Side-chain replacements in a nanobody against an archaeal protein adenylyltransferase

Target sequence: MNKRKIAEKFSKSLDYPGIERVILFGSVARREDKEDSDIDLLIISANKIEAKNEVMRKVTDVLLETGIYVSAKVISPDEFERLQNTHFISQVKKEGVPIG

Starting nanobody: QVQLVESGGGLVQAGGSLRLSCAASGRTSSIELVGWFRQAQGKEREFVATIRWSDGNTYYTNSVKGRFTISRDDATNTVYLQMNSLKPEDTAIYYCAAASPDYDYGFMSFGPFGYWGQGTQVTVSS

This is the structural model for those sequences.
Amino acid sequence: MNKRKIAEKFSKSLDYPGIERVILFGSVARREDKEDSDIDLLIISANKIEAKNEVMRKVTDVLLETGIYVSAKVISPDEFERLQNTHFISQVKKEGVPIG
Amino acid sequence: QVQLVESGGGLVQAGGSLRLSCAASGRTSSIELVGWFRQAQGKEREFVATIRWSDGNTYYTNSVKGRFTISRDDATNTVYLQMNSLKPEDTAIYYCAAASPDYDYGFMSFGPFGYWGQGTQVTVSS
Repeated sequence: MNKRKIAEKFSKSLDYPGIERVILFGSVARREDKEDSDIDLLIISANKIEAKNEVMRKVTDVLLETGIYVSAKVISPDEFERLQNTHFISQVKKEGVPIG
Repeated sequence: QVQLVESGGGLVQAGGSLRLSCAASGRTSSIELVGWFRQAQGKEREFVATIRWSDGNTYYTNSVKGRFTISRDDATNTVYLQMNSLKPEDTAIYYCAAASPDYDYGFMSFGPFGYWGQGTQVTVSS
């Protein structure tokens, strides 16, 4: 089971057009993932509530189909810019792979 | 937010059965998933089973498949884990967990599960 391909399929399955960016990071992005590793995603949407609802529905689908966790954090574009110097965003910038 | 309270743990001989309960309260209408996890002494917490609140679809880790059944009671907002054919390796603290879009997901090692109970001990003697 290729977690990079699962992440890409997840990103394509998101039906909410307000989702602007999907960024894969963490061990899958670094190609260091193990059988039990989560898929870590940063999702950017100005409309966080609707995005979180859609993301949760699709995260539950992946878990029920595959047993694989998707750990997705939804932030706004303004939050992404404001938090650029934090450890979290710096990590995403260093290793993140755009997938949507 | 969401509060989860587990019960039903105890001591049982190998081959026996137990039923765990997880009572959910608070903003339960937003719950998407309820799951059971377990942690044996000196080991990492591991996934056991989950149920989707809306349609009752389930997923089980391989080591419990065919022996454990997760179910829910809509009337009482309670999720159950029926554990049959118990083995000494099933000994652990069992935790109930819930996933909801209103929880702010950080860098959690257990995917969407943000709300957790305090745990209930299950001990299976040989």

The site on this adenylyltransferase centers on a largely hydrophobic helix face formed by Met56, Val59, Thr60, Leu63 and Leu64. Nearby are a loop with Tyr69, a strand with Ser71 and Lys73, and an acidic loop with Glu35, Asp36 and Asp38. Numbering is sequential along each chain rather than by an antibody scheme.

All structures, and all gains or losses in binding, are computed rather than measured. Each mutant is built on the current lead, the best design so far. Replaced residues belong to the nanobody, and the residues they touch to the target.

We begin with Y59H/G111S. Tyr59 in CDR2 rests on Leu64, Thr66 and Gly67, while Gly111 in CDR3 grazes Asp38 and the Tyr69–Ser71 stretch. Our model estimates that the pair sharply diminishes binding. No reliable pose emerges, so the cause stays open and the starting design remains the current lead.

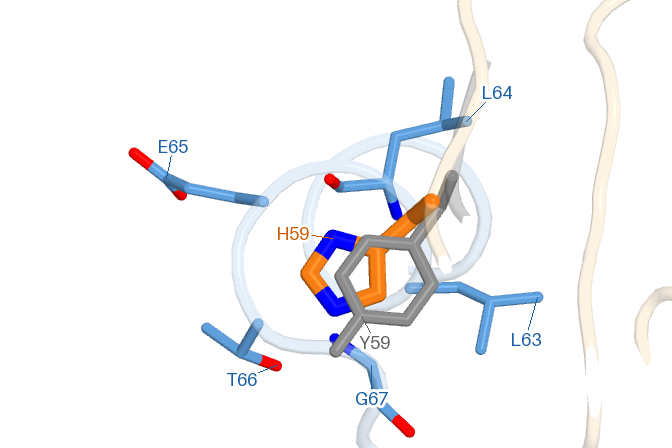
Y59H beside target residues Leu63 to Gly67, with the old side chain gray, the new one orange and the target blue. Each close-up shows one of several predicted models, with close polar atoms joined by dashes; the text follows the consensus of the predictions, so the two can differ.

Consider T50S/S100F/S109T. Thr50 in CDR2 meets Leu63; in CDR3, Ser100 brushes Met56, and Ser109 brushes Asp38 and Tyr69. Predicted binding is much worse, again without a trustworthy pose. Serine lacks threonine's methyl group, which may matter against a leucine, but the other replacements could equally be responsible.

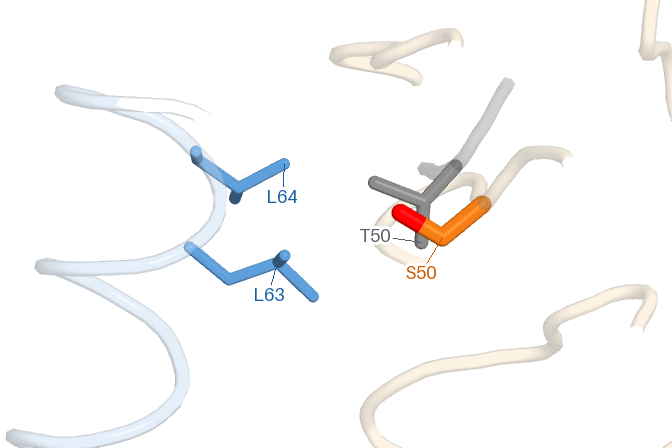
T50S beside target Leu63 and Leu64.

Next is E32V/G111E, changing CDR1's Glu32, which lies against Met56, and the lightly touching Gly111. The prediction is reduced binding. Glu111 hydrogen-bonds to Tyr69 and Ser71, but Val32 only skims Thr60 and the pose shifts, taking framework residues Phe37 and Phe47 off target Tyr69. The new bonds apparently cannot repay the lost packing.

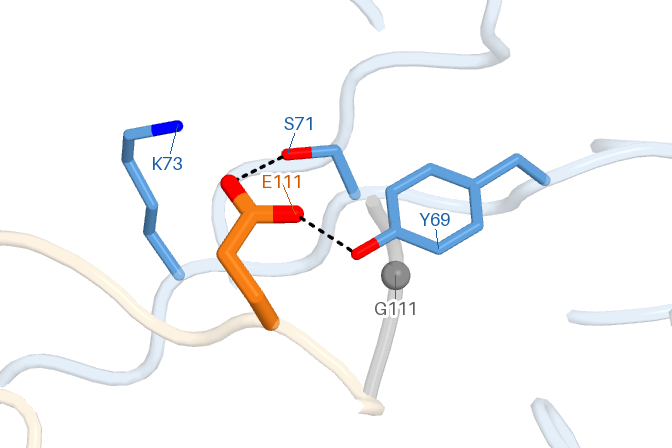
G111E with target Tyr69, Ser71 and Lys73, the old binder overlaid on the new pose.

In L33M/F110H, CDR1's Leu33 starts on Thr60, and CDR3's Phe110 barely reaches Asp38 and Tyr69. Versus the current lead, this mutant is predicted to be the stronger binder, and it takes over. Met33 extends across Thr60, Leu63 and Leu64, His110 sits lightly by Asp38 and Ser71, and nanobody Pro112 gains Tyr69. Wider helix coverage may help, as may a more polar ring near an aspartate.

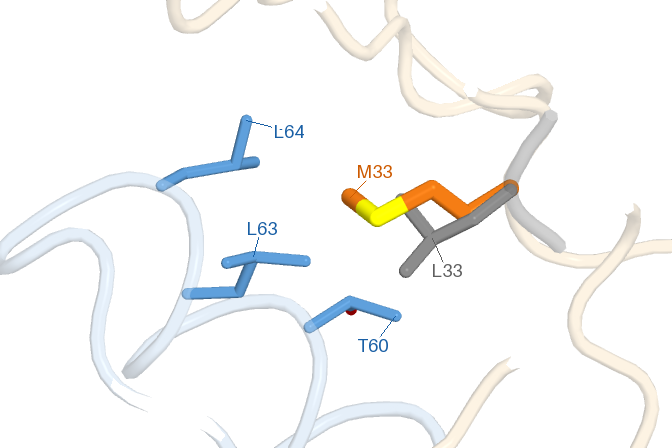
L33M beside target Thr60, Leu63 and Leu64.

Y105L/P112I alters CDR3, where Tyr105 now has no steady partner and Pro112 lies on Val59 and Tyr69. For this mutant, predicted affinity declines steeply. Leu105 reaches Lys52 and Val74, and Ile112 adds Met56 and a backbone hydrogen bond to Tyr69. However, the pose moves, and the nanobody's Met33, Arg52 and Ala99 each lose a helix contact, which may outweigh the gains.

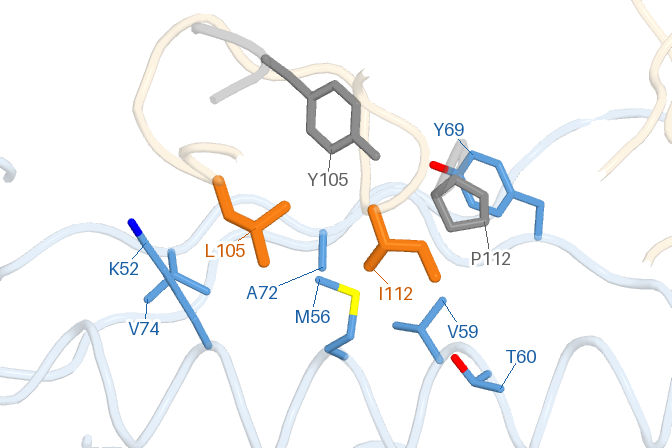
Y105L/P112I among target residues including Lys52, Met56, Val59, Tyr69 and Val74.

R52K/H110R replaces CDR2's Arg52, which hydrogen-bonds to Thr60, forms a salt bridge with Asp61 and leans on Leu64, along with the loosely engaged His110. Our model estimates a large drop in binding and finds no dependable pose. Lysine keeps the charge but lacks arginine's flat, multiply bonding tip, a possible cost that cannot be separated from H110R.

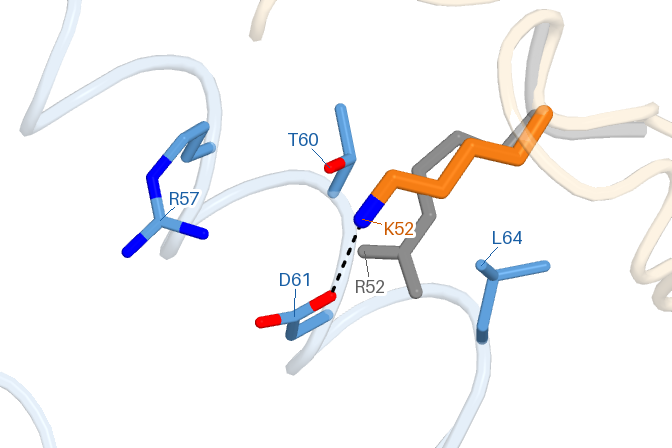
R52K beside target Arg57, Thr60, Asp61 and Leu64.

Consider E32V/S100V, where Glu32 presses on Met56 and Ser100 just grazes it. The pair is expected to worsen binding. The valines keep those contacts, but nanobody Gly111 loses backbone hydrogen bonds to Asp38 and Ser71. Both mutants containing E32V have now fallen behind, casting suspicion on it.

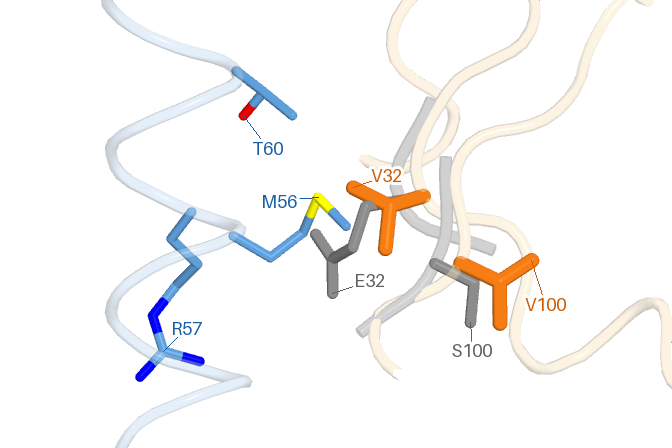
E32V/S100V beside target Met56, Arg57 and Thr60.

G106S/P112A changes Gly106 in CDR3, whose backbone bonds to Lys73, and Pro112 on Val59 and Tyr69. The predicted call is greatly reduced binding, with no credible pose. Serine may restrict a backbone shape that glycine allows, and alanine offers less hydrophobic surface.

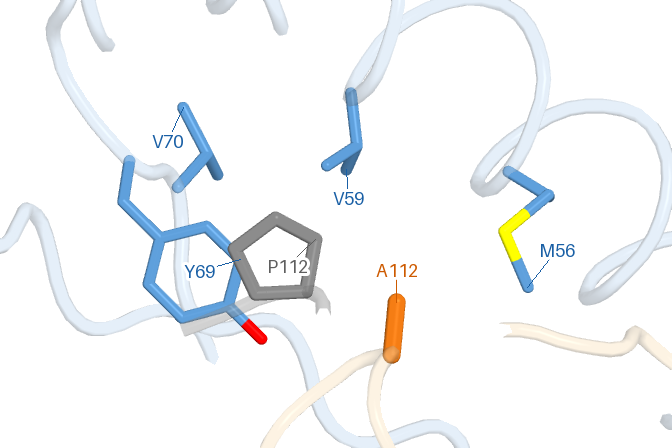
P112A beside target Met56, Val59, Tyr69 and Val70.

In N57S/Y59Q/P112I, CDR2's Asn57 starts against Leu64, Tyr59 against Leu64, Thr66 and Gly67, and Pro112 against Val59 and Tyr69. This mutant is predicted to bind more strongly than the current lead, and all its replacements carry forward. Ser57 keeps Leu64, while Gln59 adds Leu63 and a hydrogen bond to the Leu64 backbone. Ile112 covers Met56 and Val59 and, unlike proline, has a backbone NH available for bonding to Tyr69.

The pose shifts, pairing framework Arg38 with target Asp36, though some helix contacts go and like charges approach elsewhere. Glutamine's flexible amide plausibly suits the helix end. P112I also appeared in a large predicted loss, so its value may depend on its companions.

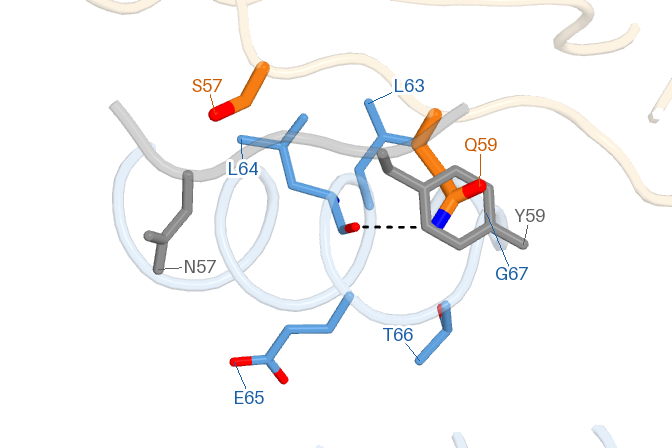
N57S/Y59Q beside target residues Leu63 to Gly67.

M108P/H110N/G111L reworks CDR3. Met108 brushes Lys73, His110 now bonds to Asp38 and Tyr69, and Gly111 skims Tyr69, Ser71 and Ala72. For this mutant, modelled affinity falls far. Pro108 still barely meets Lys73, but Asn110 bonds to the Val74 backbone and Leu111 lies on Lys73. The loop seems displaced along the strand, and salt bridges to target Asp36 and Lys52 disappear.

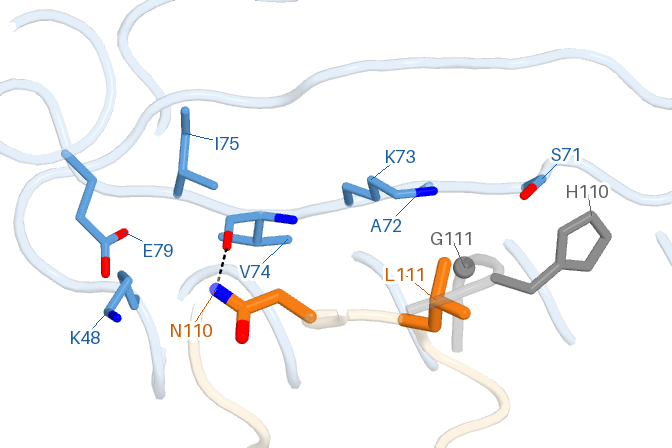
H110N/G111L near target residues including Ser71 to Ile75, the old binder overlaid on the new pose.

Q59W/G111W puts tryptophans in place of Gln59, spanning Leu63 to Gly67, and Gly111 beside the strand. Our model estimates greatly diminished binding. Trp59 touches only Leu64 and Gly67, without the hydrogen bond. Trp111 engages Tyr69, but framework Phe37 leaves that residue, suggesting the bulky rings disturb the fit.

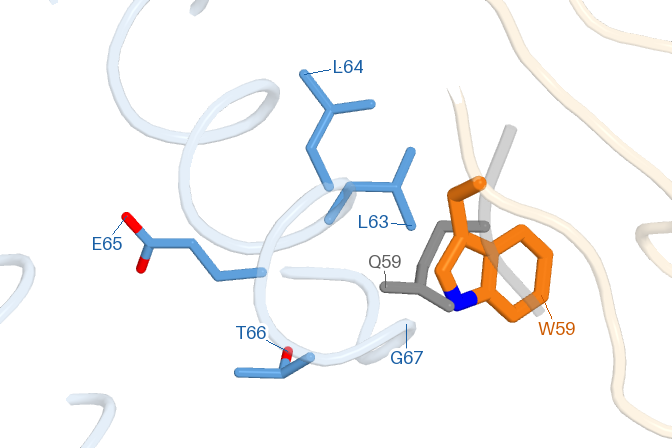
Q59W beside target residues Leu63 to Gly67.

Consider G106D/F107L/G111N. Gly106 grazes Lys52, Phe107 bonds to Lys73 through its backbone and nestles among Ile75, Leu83, Phe88 and Ile89, and Gly111 skirts the strand. Binding is predicted to worsen. Asp106 finds no stable partner, Leu107 leaves the hydrophobic patch for Glu79, and Asn111 bonds to Tyr69. Every mutant replacing Gly111 has lost ground, hinting that the loop needs glycine's small size or flexibility.

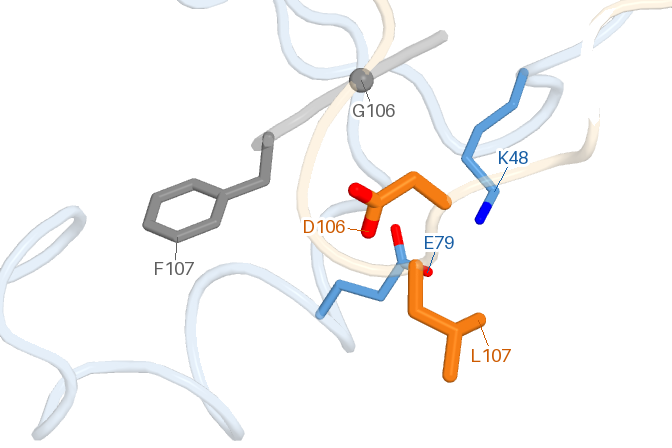
G106D/F107L with target Lys48 and Glu79, the old binder overlaid on the new pose.

M33L/S100V restores leucine where Met33 touches Thr60 and Leu64, and replaces Ser100 at the edge of Met56. The prediction is enhanced binding, making this the current lead. Leu33 meets only Thr60 and Val100 still barely touches Met56, but nanobody Ala99 gains Met56 and Ile112 gains Tyr69, while some other CDR3 contacts lapse. The benefit may be indirect, through loop shape. Methionine at 33 is evidently dispensable, and S100V is not always a liability.

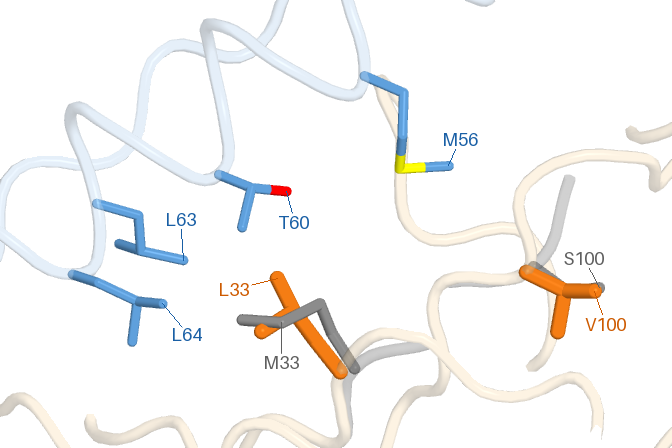
M33L/S100V beside target Met56, Thr60, Leu63 and Leu64.

In L33D/Y103L/F107L, Leu33 starts on Thr60, CDR3's Tyr103 brushes Met56, and Phe107 now lacks a steady contact. Versus the current lead, this mutant is expected to be a far weaker binder. Neither new leucine holds the target, and nanobody Ile112 loses Tyr69. Asp33 still meets Thr60, where a charge beside the hydrophobic face is likely costly.

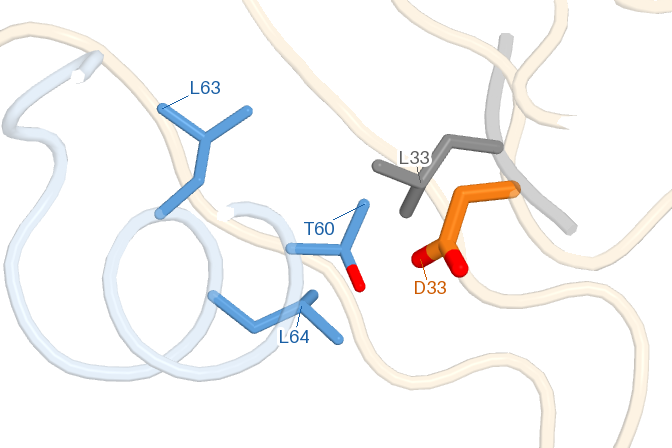
L33D beside target Thr60, Leu63 and Leu64.

T50V/F113M changes Thr50 on Leu63 and CDR3's Phe113 on Leu63 and Tyr69. Predicted affinity holds about steady, so the current lead stays. Val50 keeps Leu63, suggesting that threonine's branched shape matters more than its hydroxyl. Met113 retains only Tyr69, perhaps offset by CDR3 gains elsewhere.

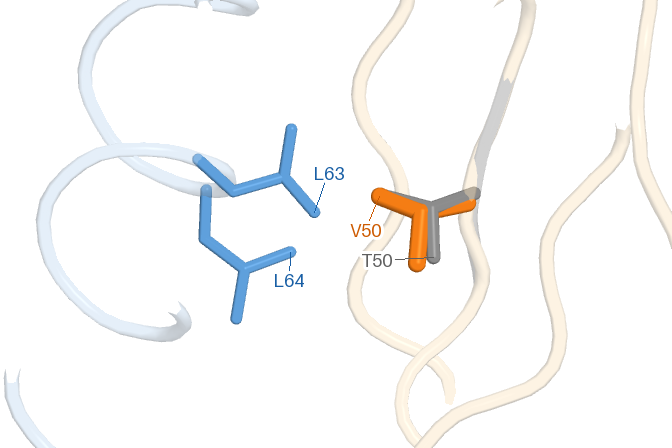
T50V beside target Leu63 and Leu64.

Y103L/Y105D replaces tyrosines that barely reach Met56 and Lys52, respectively. Our model estimates essentially unchanged binding, and neither replacement is kept. Leu103 grazes Ile49 and Lys52, and Asp105 forms a salt bridge with Lys52. Such a peripheral ion pair may gain little over contact with water.

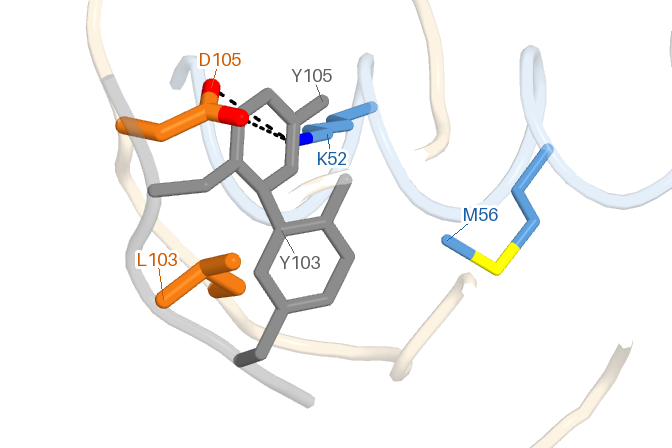
Y103L/Y105D beside target Lys52 and Met56.

Consider S109K/F113V, with Ser109 just touching Lys73 and Phe113 spanning Leu63 and Tyr69. Expected binding is much worse, and no convincing pose remains. Lysine might repel Lys73, or valine might be too short to fill space that phenylalanine or methionine can occupy.

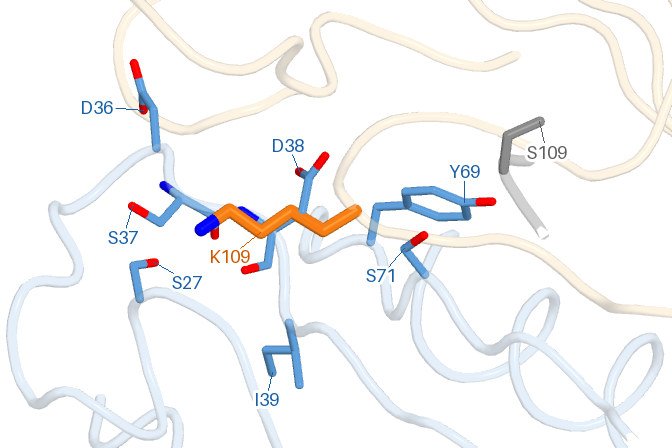
S109K near target residues including Asp36, Asp38, Tyr69 and Ser71, the mutant overlaid on the earlier pose.

S57A/Y103F removes hydroxyls from Ser57, now barely at Leu64, and Tyr103, barely at Met56. The predicted call is no real change, leaving the current lead in place. Ala57 stays marginal and Phe103 makes a backbone hydrogen bond to Lys52, so neither hydroxyl seems important.

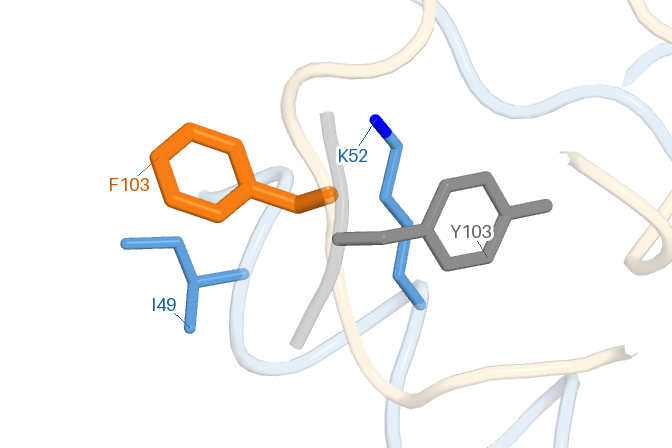
Y103F near target Ile49 and Lys52, the old binder overlaid on the new pose.

L33Y/T58S changes Leu33 on Thr60 and CDR2's Thr58, which skims Leu64. This mutant is predicted to bind far more weakly than the current lead. The new residues keep those partners, but nanobody Gln59 loses a bond to the Glu65 backbone, Ala99 leaves Met56 and Ile112 leaves Tyr69. Tyrosine may be too bulky here.

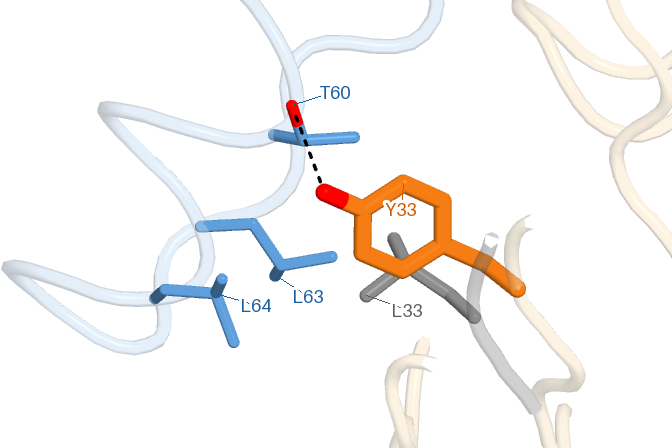
L33Y beside target Thr60, Leu63 and Leu64.

The best design overall carries N57S/Y59Q/S100V/F110H/P112I. It is predicted to bind far better than the start, with a confidently modelled interface.

Final nanobody: QVQLVESGGGLVQAGGSLRLSCAASGRTSSIELVGWFRQAQGKEREFVATIRWSDGSTQYTNSVKGRFTISRDDATNTVYLQMNSLKPEDTAIYYCAAAVPDYDYGFMSHGIFGYWGQGTQVTVSS

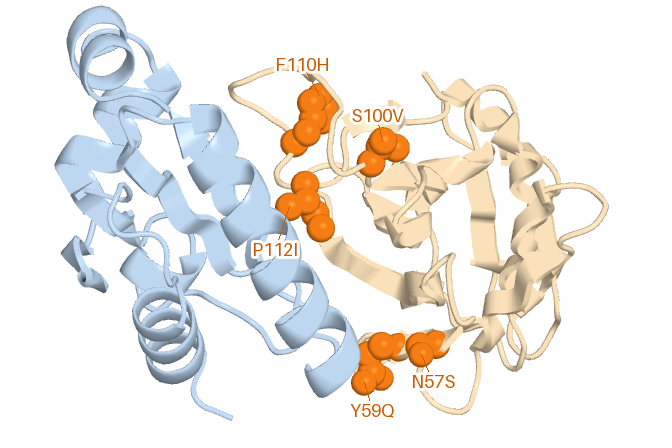
The final complex, with the target pale blue, the nanobody pale orange and side chains differing from the start as orange spheres.

The predictions favor a binder that covers the target's hydrophobic helix face and Tyr69. On the nanobody, that means leucine or methionine at 33 against Thr60, threonine or valine at 50 against Leu63, Arg52 on Leu64, and Ala99 on Met56. Ile112 spans Met56, Val59 and Tyr69, supported by a large hydrophobic residue at 113 and framework Phe37 and Phe47.

Polar contacts surround this core. Nanobody Gln59 bonds to the backbone of target Leu64 and Glu65, and the backbones of His110 and Ile112 bond to Tyr69. Framework Arg38, Thr61, Asn62 and Ser63 engage target Glu35 and Asp36. Positions 57, 103 and 105 appear tolerant.

The predictions argue against replacing nanobody Gly111 or Gly106, valine at 32, charge or an aromatic ring at 33, histidine or tryptophan at 59, and small side chains at 112 or 113. Every replacement was tested in combination, so these preferences remain inferences. Throughout, new contacts tend to disappoint when they come at the expense of packing on the helix and Tyr69.